The target was a bacterial ribbon-helix-helix protein of the CopG family.

Target sequence: METRVVTSHLPADLAEKLDGLAERLDRPKGWIVKEAISSYVALEEERRRMTLEALADVAARRTHDHAEIEAWARALGKPKRKRRR

Starting nanobody, numbered sequentially along the chain: QVQLVESGGGLVQAGGSLRLSCAASGFTVSIPSMYWYRQAPGKEREWVAAIELKSGNTEYADSVKGRFTISRDNAKNTVYLQMNSLKPEDTAVYYCYVLAFGEYWGQGTQVTVSA

Structure prediction before any mutation:
């Protein structure tokens, strides 16, 4: 299984809180860090996906609205009919 | 509302097997991993097993390696703990746990292994 080391310096109070969490959960600090980063990346990817979907919906609505305007314009050249019954 | 619901506990003779389930509901974000912990009477809660839900990677405490298997059903947001070759020392309340922008514990399910 391929892994890559990433290093960062944490503020001392955050590092102390991480130590406490690891102790409470009986889990290595590295596992908790990986868990936290995985959660953050997953959330960020979901937000990006939702933004791209929203932009696509706007583009599709604009295209649909244009077609509706064209249909309406074509109809203006025709006499109105009265319906009886 | 976030819920973790364990089931499958019970009384079993030594050498027997049980299968625990934990169903997660109400989470608004992806759950990265699910965990099993246990607490025997008079003892501190201890980690038993973990599974990463996307990759399927698993880890086990040394005391249960080769006897317990954690697995997942991502469509149901459910994990299972297959417990084989049970020993009296495995007697405990088993808890499901999620860490996802907060700590979430289930209510626990009792496992009792008689000699």
């Amino acid at each position: 299984m391929e892994t890559r080391v990433v290093t960062s310096h944490l503020p001392a109070d955050l590092a102390e809180k991480l130590d406490g969490l690891a102790e409470r959960l009986d889990r290595p600090k590295g596992w908790i860090v990986k868990e936290a980063i995985s959660s953050y990346v997953a959330l960020e990817e979901e937000r990006r996906r939702m933004t791209l979907e929203a932009l696509a919906d706007v583009a599709a609505r604009r295209t649909h609205d244009h077609a509706e305007i064209e249909a309406w314009a074509r109809a203006l050249g025709k006499p109105k009919r009265k319906r009886r019954r | 509302q976030v819920q973790l619901v364990e089931s499958g506990g019970g009384l079993v003779q030594a050498g027997g097997s049980l299968r625990l389930s934990c169903a997660a509901s109400g989470f608004t974000v992806s759950i990265p991993s699910m965990y099993w912990y246990r607490q025997a009477p008079g003892k501190e809660r201890e980690w038993v097993a973990a599974i990463e839900l996307k990759s399927g990677n698993t880890e086990y405490a040394d005391s249960v390696k080769g006897r317990f298997t954690i697995s997942r059903d991502n469509a149901k947001n459910t994990v299972y703990l297959q417990m084989n070759s049970l020993k009296p020392e495995d007697t405990a309340v088993y808890y499901c746990y999620v860490l996802a922008f907060g700590e979430y514990w289930g209510q626990g399910t009792q496992v009792t292994v008689s000699a």

All structures and binding effects described here were computed, not measured.

## Step 1: Ala50Asn

Ala50, in the binder's CDR2, rested against the target's Trp31. Replacing it with asparagine made predicted binding no different, and the starting design remained the incumbent, the best so far. Asn50 only grazed target Arg27 and Trp31, suggesting that a modest polar side chain fitted but added little.

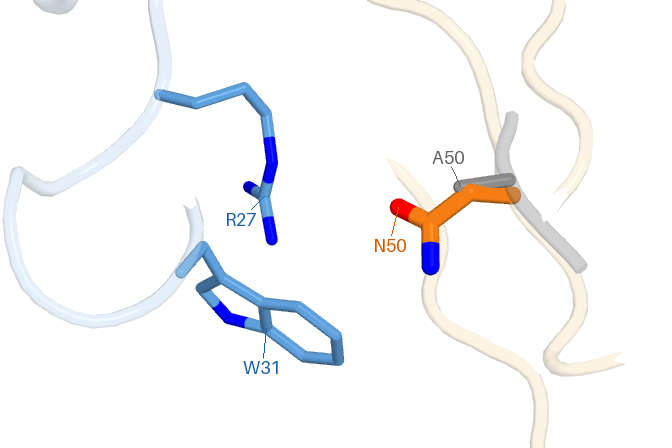
Ala50Asn beside target Arg27 and Trp31, with the old side chain in gray, the new one in orange and target residues in blue. Throughout, dashed lines are the polar contacts of just the one model drawn; the text goes by what most predictions agree on, which may be fewer bonds.

## Step 2: Asn57Asp

Asn57 in CDR2 lightly brushed the target's Met1. Asn57Asp was expected to leave affinity intact, and the incumbent stayed. The aspartate could not be placed reliably, so its contacts offered no explanation.

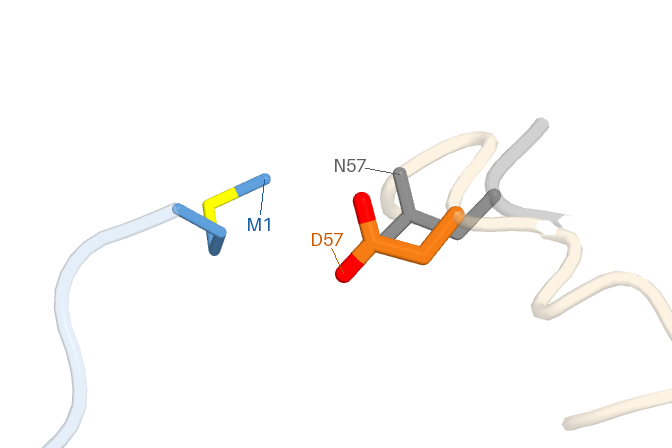
Asn57Asp near target Met1.

## Step 3: Ala50Phe

This mutation put an aromatic ring where Ala50 met target Trp31. Predicted binding was diminished, and the mutation was dropped. The mutant's geometry was uncertain, but phenylalanine may have been too bulky for the space.

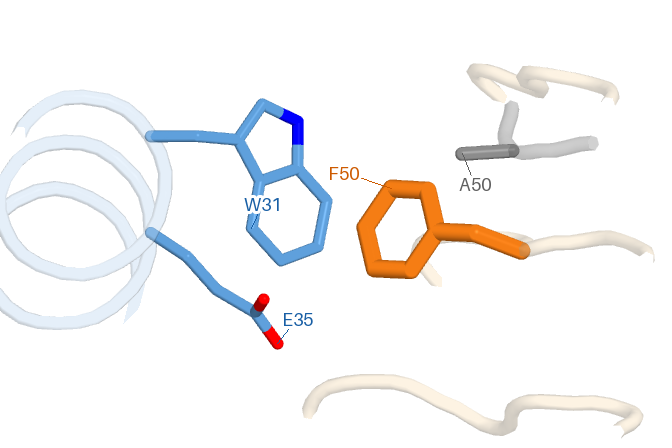
Ala50Phe with target Trp31 and Glu35.

## Step 4: Ser33Lys

Ser33 in CDR1 formed a hydrogen bond to target Glu35. With Ser33Lys, the binder was predicted to bind less tightly, so serine stayed. No dependable arrangement emerged for the lysine. Its charge complements glutamate, but its length probably did not suit a spot that serine could already bridge.

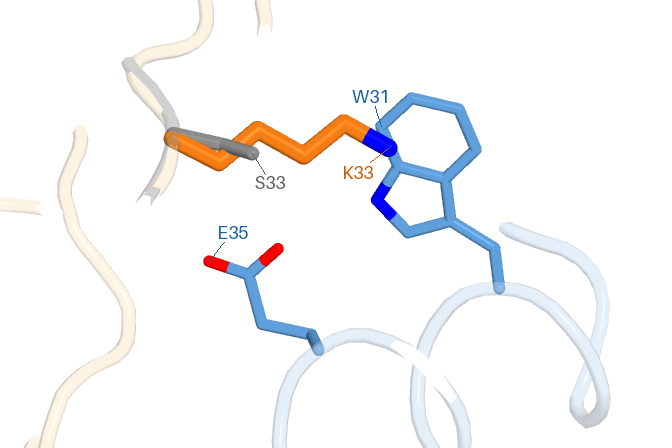
Ser33Lys laid onto the earlier design's pose, with target Trp31 and Glu35.

## Step 5: Ser55Asp

Ser55 in CDR2 had no persistent contact with the target. Ser55Asp appeared inconsequential for modelled binding and was not kept. The aspartate found no lasting partner either, which likely explains why the added charge mattered so little.

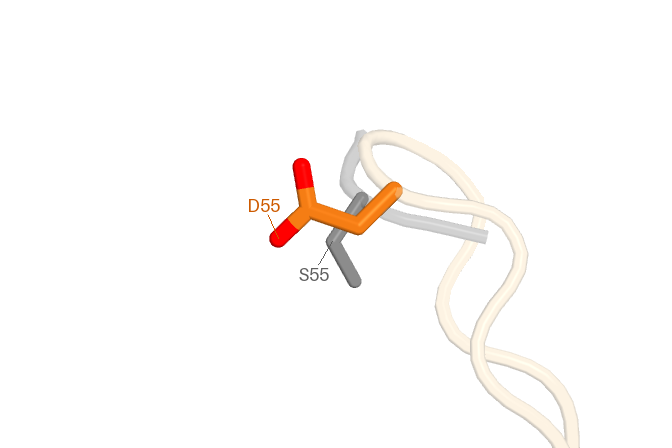
Ser55Asp, with no target residue close enough to draw.

## Step 6: Val29Ile

Val29 in CDR1 just reached Leu43, on a target helix. Val29Ile made predicted binding stronger, and the mutant became the incumbent.

Ile29 nestled against target Ala42 and Leu43. Elsewhere, binder Pro32 gained contact with target Ser38 and Ser39, and binder Leu99 with target Glu35. The extra carbon probably closed a hydrophobic gap and helped the loops settle along the helix.

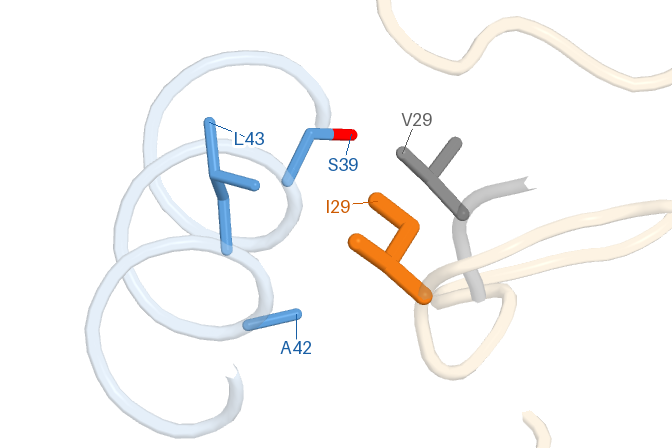
Val29Ile with target Ser39, Ala42 and Leu43.

## Step 7: Ser33Asn

On the new incumbent, an amide replaced the Ser33 hydroxyl that bonded to target Glu35. The mutation was expected to lower affinity and was discarded. Asn33 had no well-defined placement. Asparagine can also donate hydrogen bonds, but perhaps not at the distance and angle needed here.

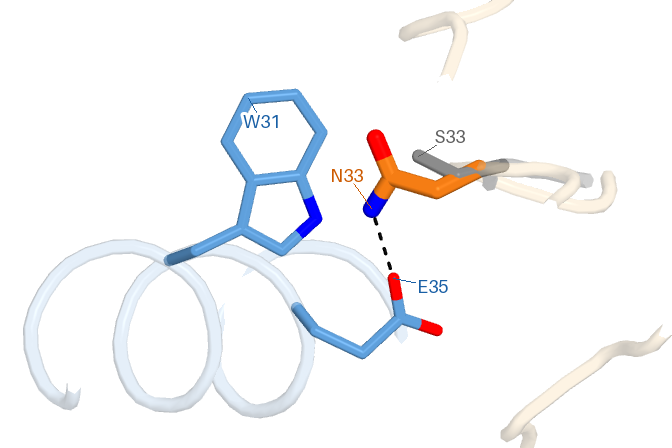
Ser33Asn with target Trp31 and Glu35.

## Step 8: Tyr97Asn

Tyr97 in CDR3 lay against target Leu25. In the Tyr97Asn mutant, computed binding was diminished, and the incumbent stood. The new contacts were uncertain, though a short polar side chain would plausibly cover leucine less well than a ring.

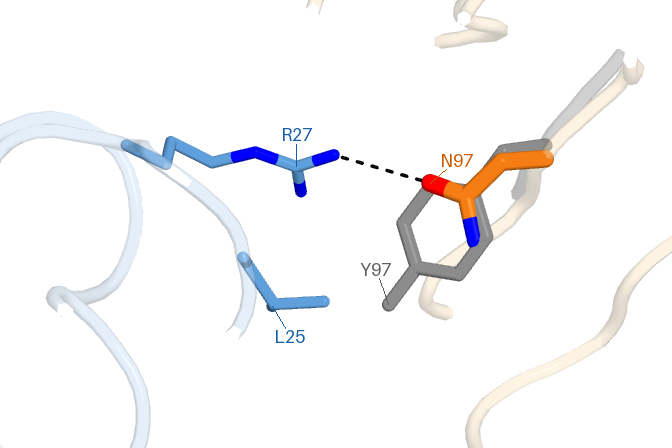
Tyr97Asn with target Leu25 and Arg27.

## Step 9: Ser33Asp

Ser33, hydrogen-bonded to target Glu35, was next changed to aspartate. With this mutation, the binder was predicted to bind far less tightly, and serine was retained. The modelled geometry was unreliable, but repulsion is a likely cause: a hydrogen-bond donor had become a negative charge beside another negative charge.

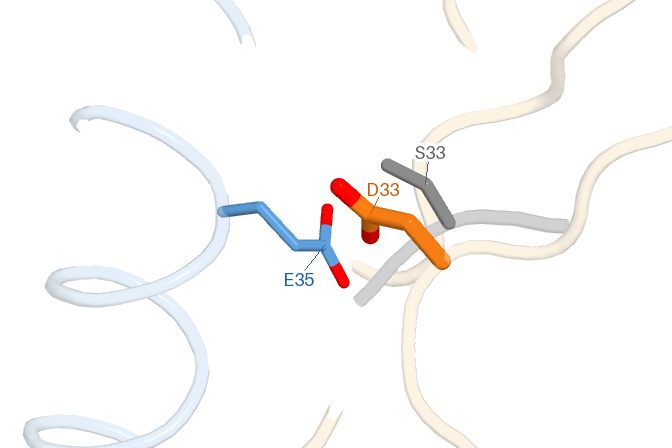
Ser33Asp with target Glu35.

## Step 10: Phe101Trp

Phe101 in CDR3 sat against target Ser39 and Leu43. Phe101Trp appeared detrimental to predicted binding and was set aside. The tryptophan's position was unresolved; its larger ring system may have fitted poorly against the helix.

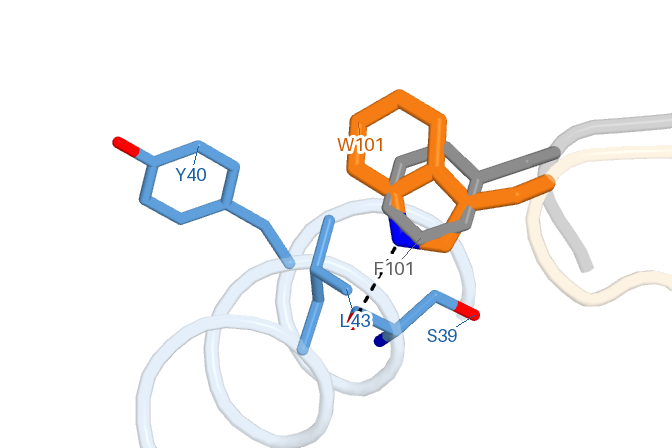
Phe101Trp with target Ser39, Tyr40 and Leu43.

## Step 11: Tyr97Phe

This mutation removed the hydroxyl from Tyr97, which leaned on target Leu25. Tyr97Phe made computed binding stronger and joined Val29Ile in the incumbent.

Phe97 kept the Leu25 contact, while the binder's framework residue Trp47 gained a backbone hydrogen bond to target Asp26. The ring seems to have been the useful part, and shedding the polar hydroxyl may have let the neighboring surfaces sit closer.

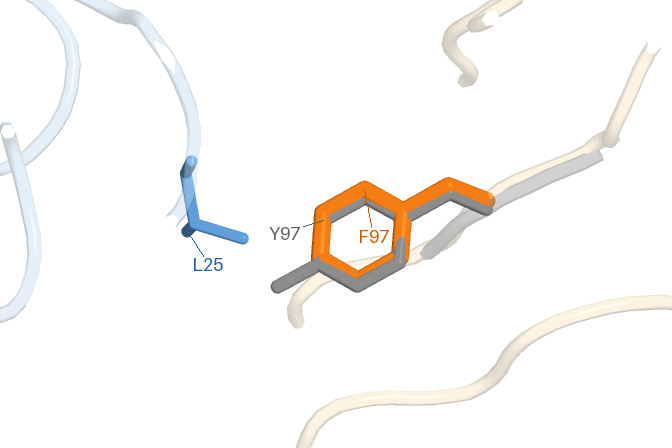
Tyr97Phe with target Leu25.

## Step 12: Ala50Asn

Ala50 still touched target Trp31 when Ala50Asn recurred, now alongside Ile29 and Phe97. It was again expected to leave affinity intact and was not adopted. Asn50 merely skimmed target Arg27, hinting that alanine's contact with Trp31 was dispensable.

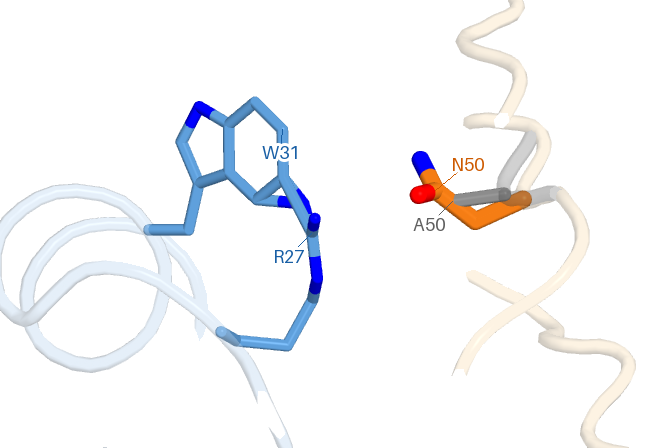
Ala50Asn with target Arg27 and Trp31.

## Step 13: Phe97Arg

Arginine replaced the Phe97 ring that covered target Leu25. Predicted binding was greatly diminished, so phenylalanine stayed. Arg97 could not be positioned with confidence. A positive charge would presumably be unwelcome against leucine, especially with the target's Arg24 nearby.

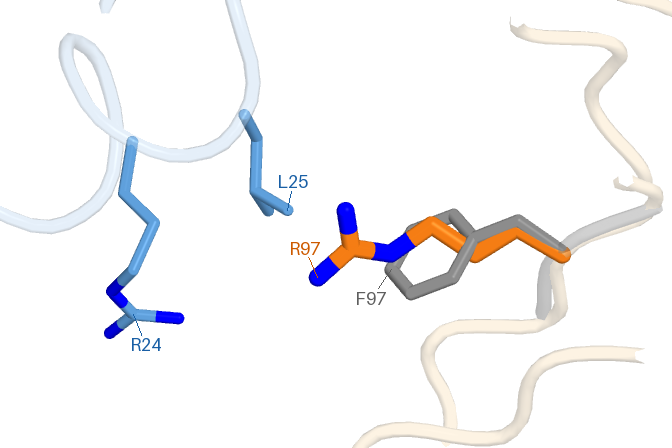
Phe97Arg laid onto the earlier design's pose, with target Arg24 and Leu25.

## Step 14: Ser33Gln

Glutamine took the place of Ser33, the hydrogen-bond partner of target Glu35. With Ser33Gln, the binder appeared to bind less tightly in the model, and the incumbent held. Gln33 pressed against target Trp31 and Glu35 but lacked the hydrogen bond, and the added packing apparently did not compensate.

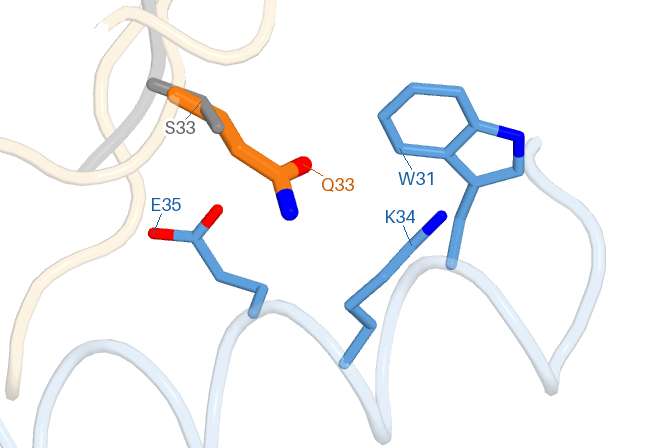
Ser33Gln with target Trp31, Lys34 and Glu35.

## Step 15: Ala100Met

Ala100 in CDR3 made glancing contact with target Ser39. Ala100Met appeared inconsequential for predicted binding and was not carried forward.

Met100 likewise only brushed Ser39. Binder Ile29 and Leu99 gained contact with target Glu46 and Ile32, respectively, while binder Asn57 lost its packing against target Met1. The longer side chain itself seems to have found little to grip.

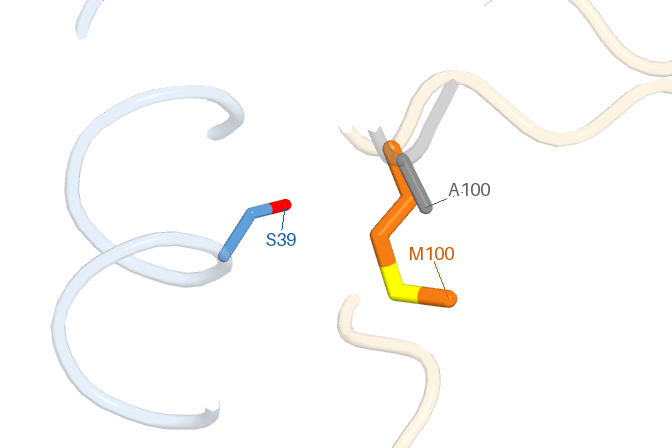
Ala100Met with target Ser39.

## Step 16: Asn57Met

In the incumbent, Asn57 rested on target Met1. Asn57Met was expected to leave affinity about the same, and asparagine stayed. Met57 made no consistent contact with the target. Together with the aspartate result, this suggested that position 57 contributed little.

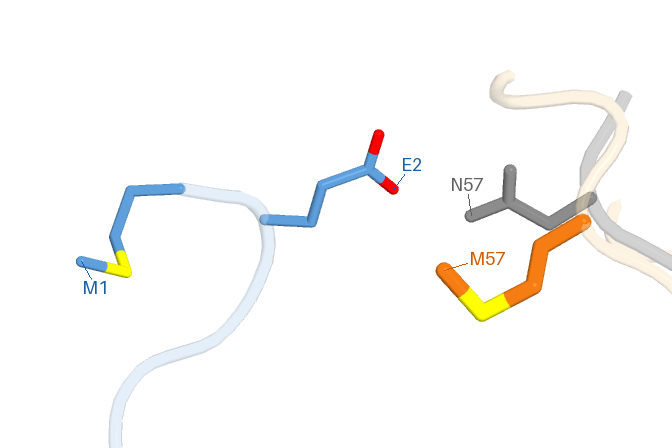
Asn57Met with target Met1 and Glu2.

## Step 17: Phe101Thr

Threonine replaced the Phe101 ring lying across target Ser39 and Leu43. The mutant's computed binding was diminished, and it was dropped. Thr101 scarcely reached either residue, and binder Glu59 lost its packing against target Trp31. With tryptophan also disfavored, phenylalanine's size and shape seemed well matched to this patch.

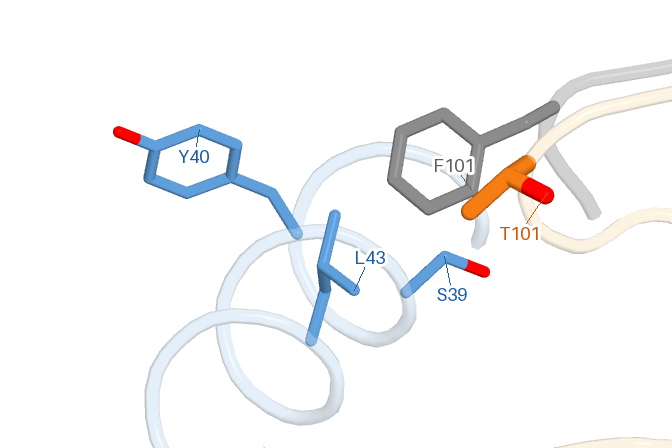
Phe101Thr with target Ser39, Tyr40 and Leu43.

## Step 18: Ser33Ala

This mutation deleted the hydroxyl through which Ser33 bonded to target Glu35. With Ser33Ala, the binder was predicted to hold the target less tightly, and the incumbent remained. Ala33 made only faint contact with Glu35. Small size alone was apparently not enough, which pointed to the hydrogen bond itself.

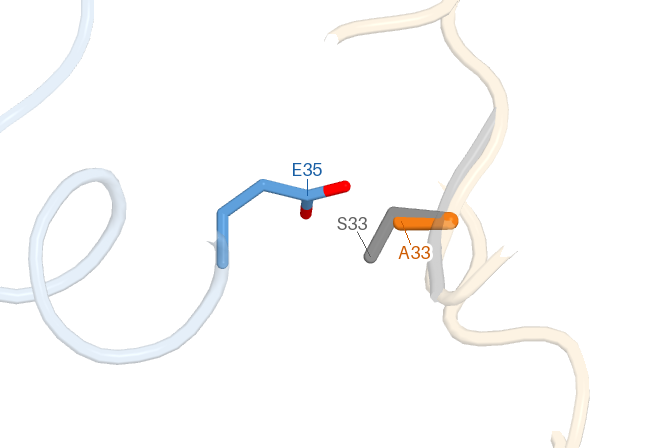
Ser33Ala with target Glu35, the old binder laid onto the new pose.

## Step 19: Tyr35Leu

Tyr35 in the binder's CDR1 lay against target Trp31 and Glu35 and hydrogen-bonded to the latter. Tyr35Leu appeared highly beneficial to predicted binding, and the mutant became the incumbent.

Leu35 gave up the Glu35 contacts and tucked against target Arg27 and Trp31. Binder Leu99 now also met Trp31, while binder Ala50 and Glu59 no longer packed against it. The smaller, nonpolar leucine may have allowed a snugger fit around the tryptophan, outweighing the lost hydrogen bond.

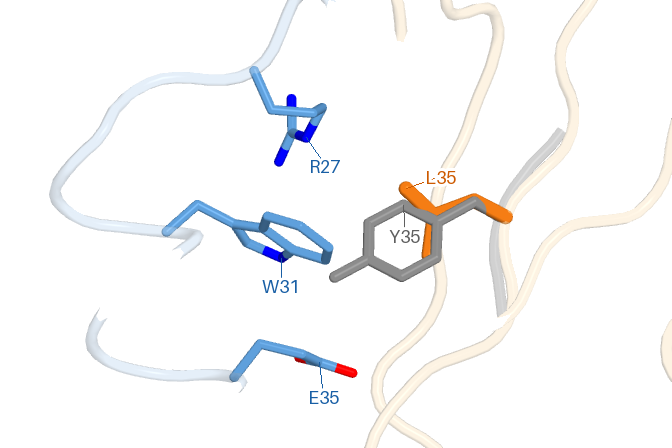
Tyr35Leu with target Arg27, Trp31 and Glu35.

## The final design

The best design carried Val29Ile, Tyr35Leu and Tyr97Phe. It was predicted to bind far better than the starting nanobody, although confidence in its modelled interface was only moderate.

Final sequence: QVQLVESGGGLVQAGGSLRLSCAASGFTISIPSMLWYRQAPGKEREWVAAIELKSGNTEYADSVKGRFTISRDNAKNTVYLQMNSLKPEDTAVYYCFVLAFGEYWGQGTQVTVSA

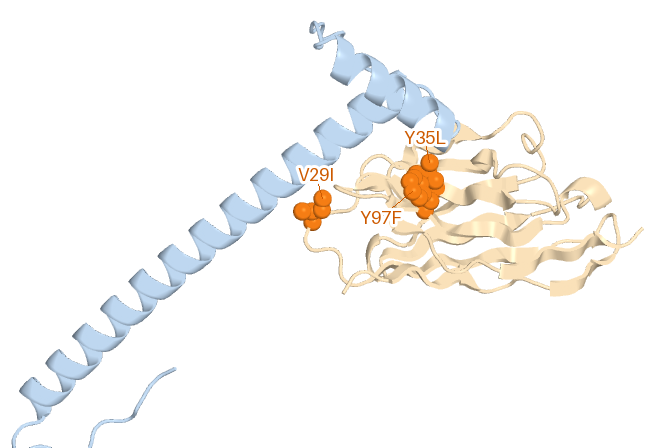
The final complex, with the target in pale blue, the binder in pale orange and side chains that differ from the start as orange spheres.

## What this target wants from a binder

The predictions favored well-fitted nonpolar side chains. Binder Ile29 and Phe101 covered the target helix around Ser39 and Leu43, with binder Pro32 alongside. Binder Leu35 and Leu99 met target Trp31, and binder Phe97 covered target Leu25.

Among polar contacts, they favored a short hydroxyl side chain at binder position 33, where serine bonded to target Glu35 and outperformed every replacement tried. The final model also had salt bridges from binder Glu52, Glu59 and Glu103 to target Lys34, Arg27 and Arg24, respectively, and framework Tyr37 and Trp47 against the target's Leu25 to Arg27 stretch. Those glutamates and framework residues were never mutated, nor were Pro32 and Leu99, so their importance went untested.

The predictions disfavored charge at binder positions 33 and 97, above all Asp33 and Arg97, as well as a small polar residue at 97, a bulky ring at 50, and either tryptophan or threonine at 101. The mutations tried at 55, 57 and 100 made little computed difference.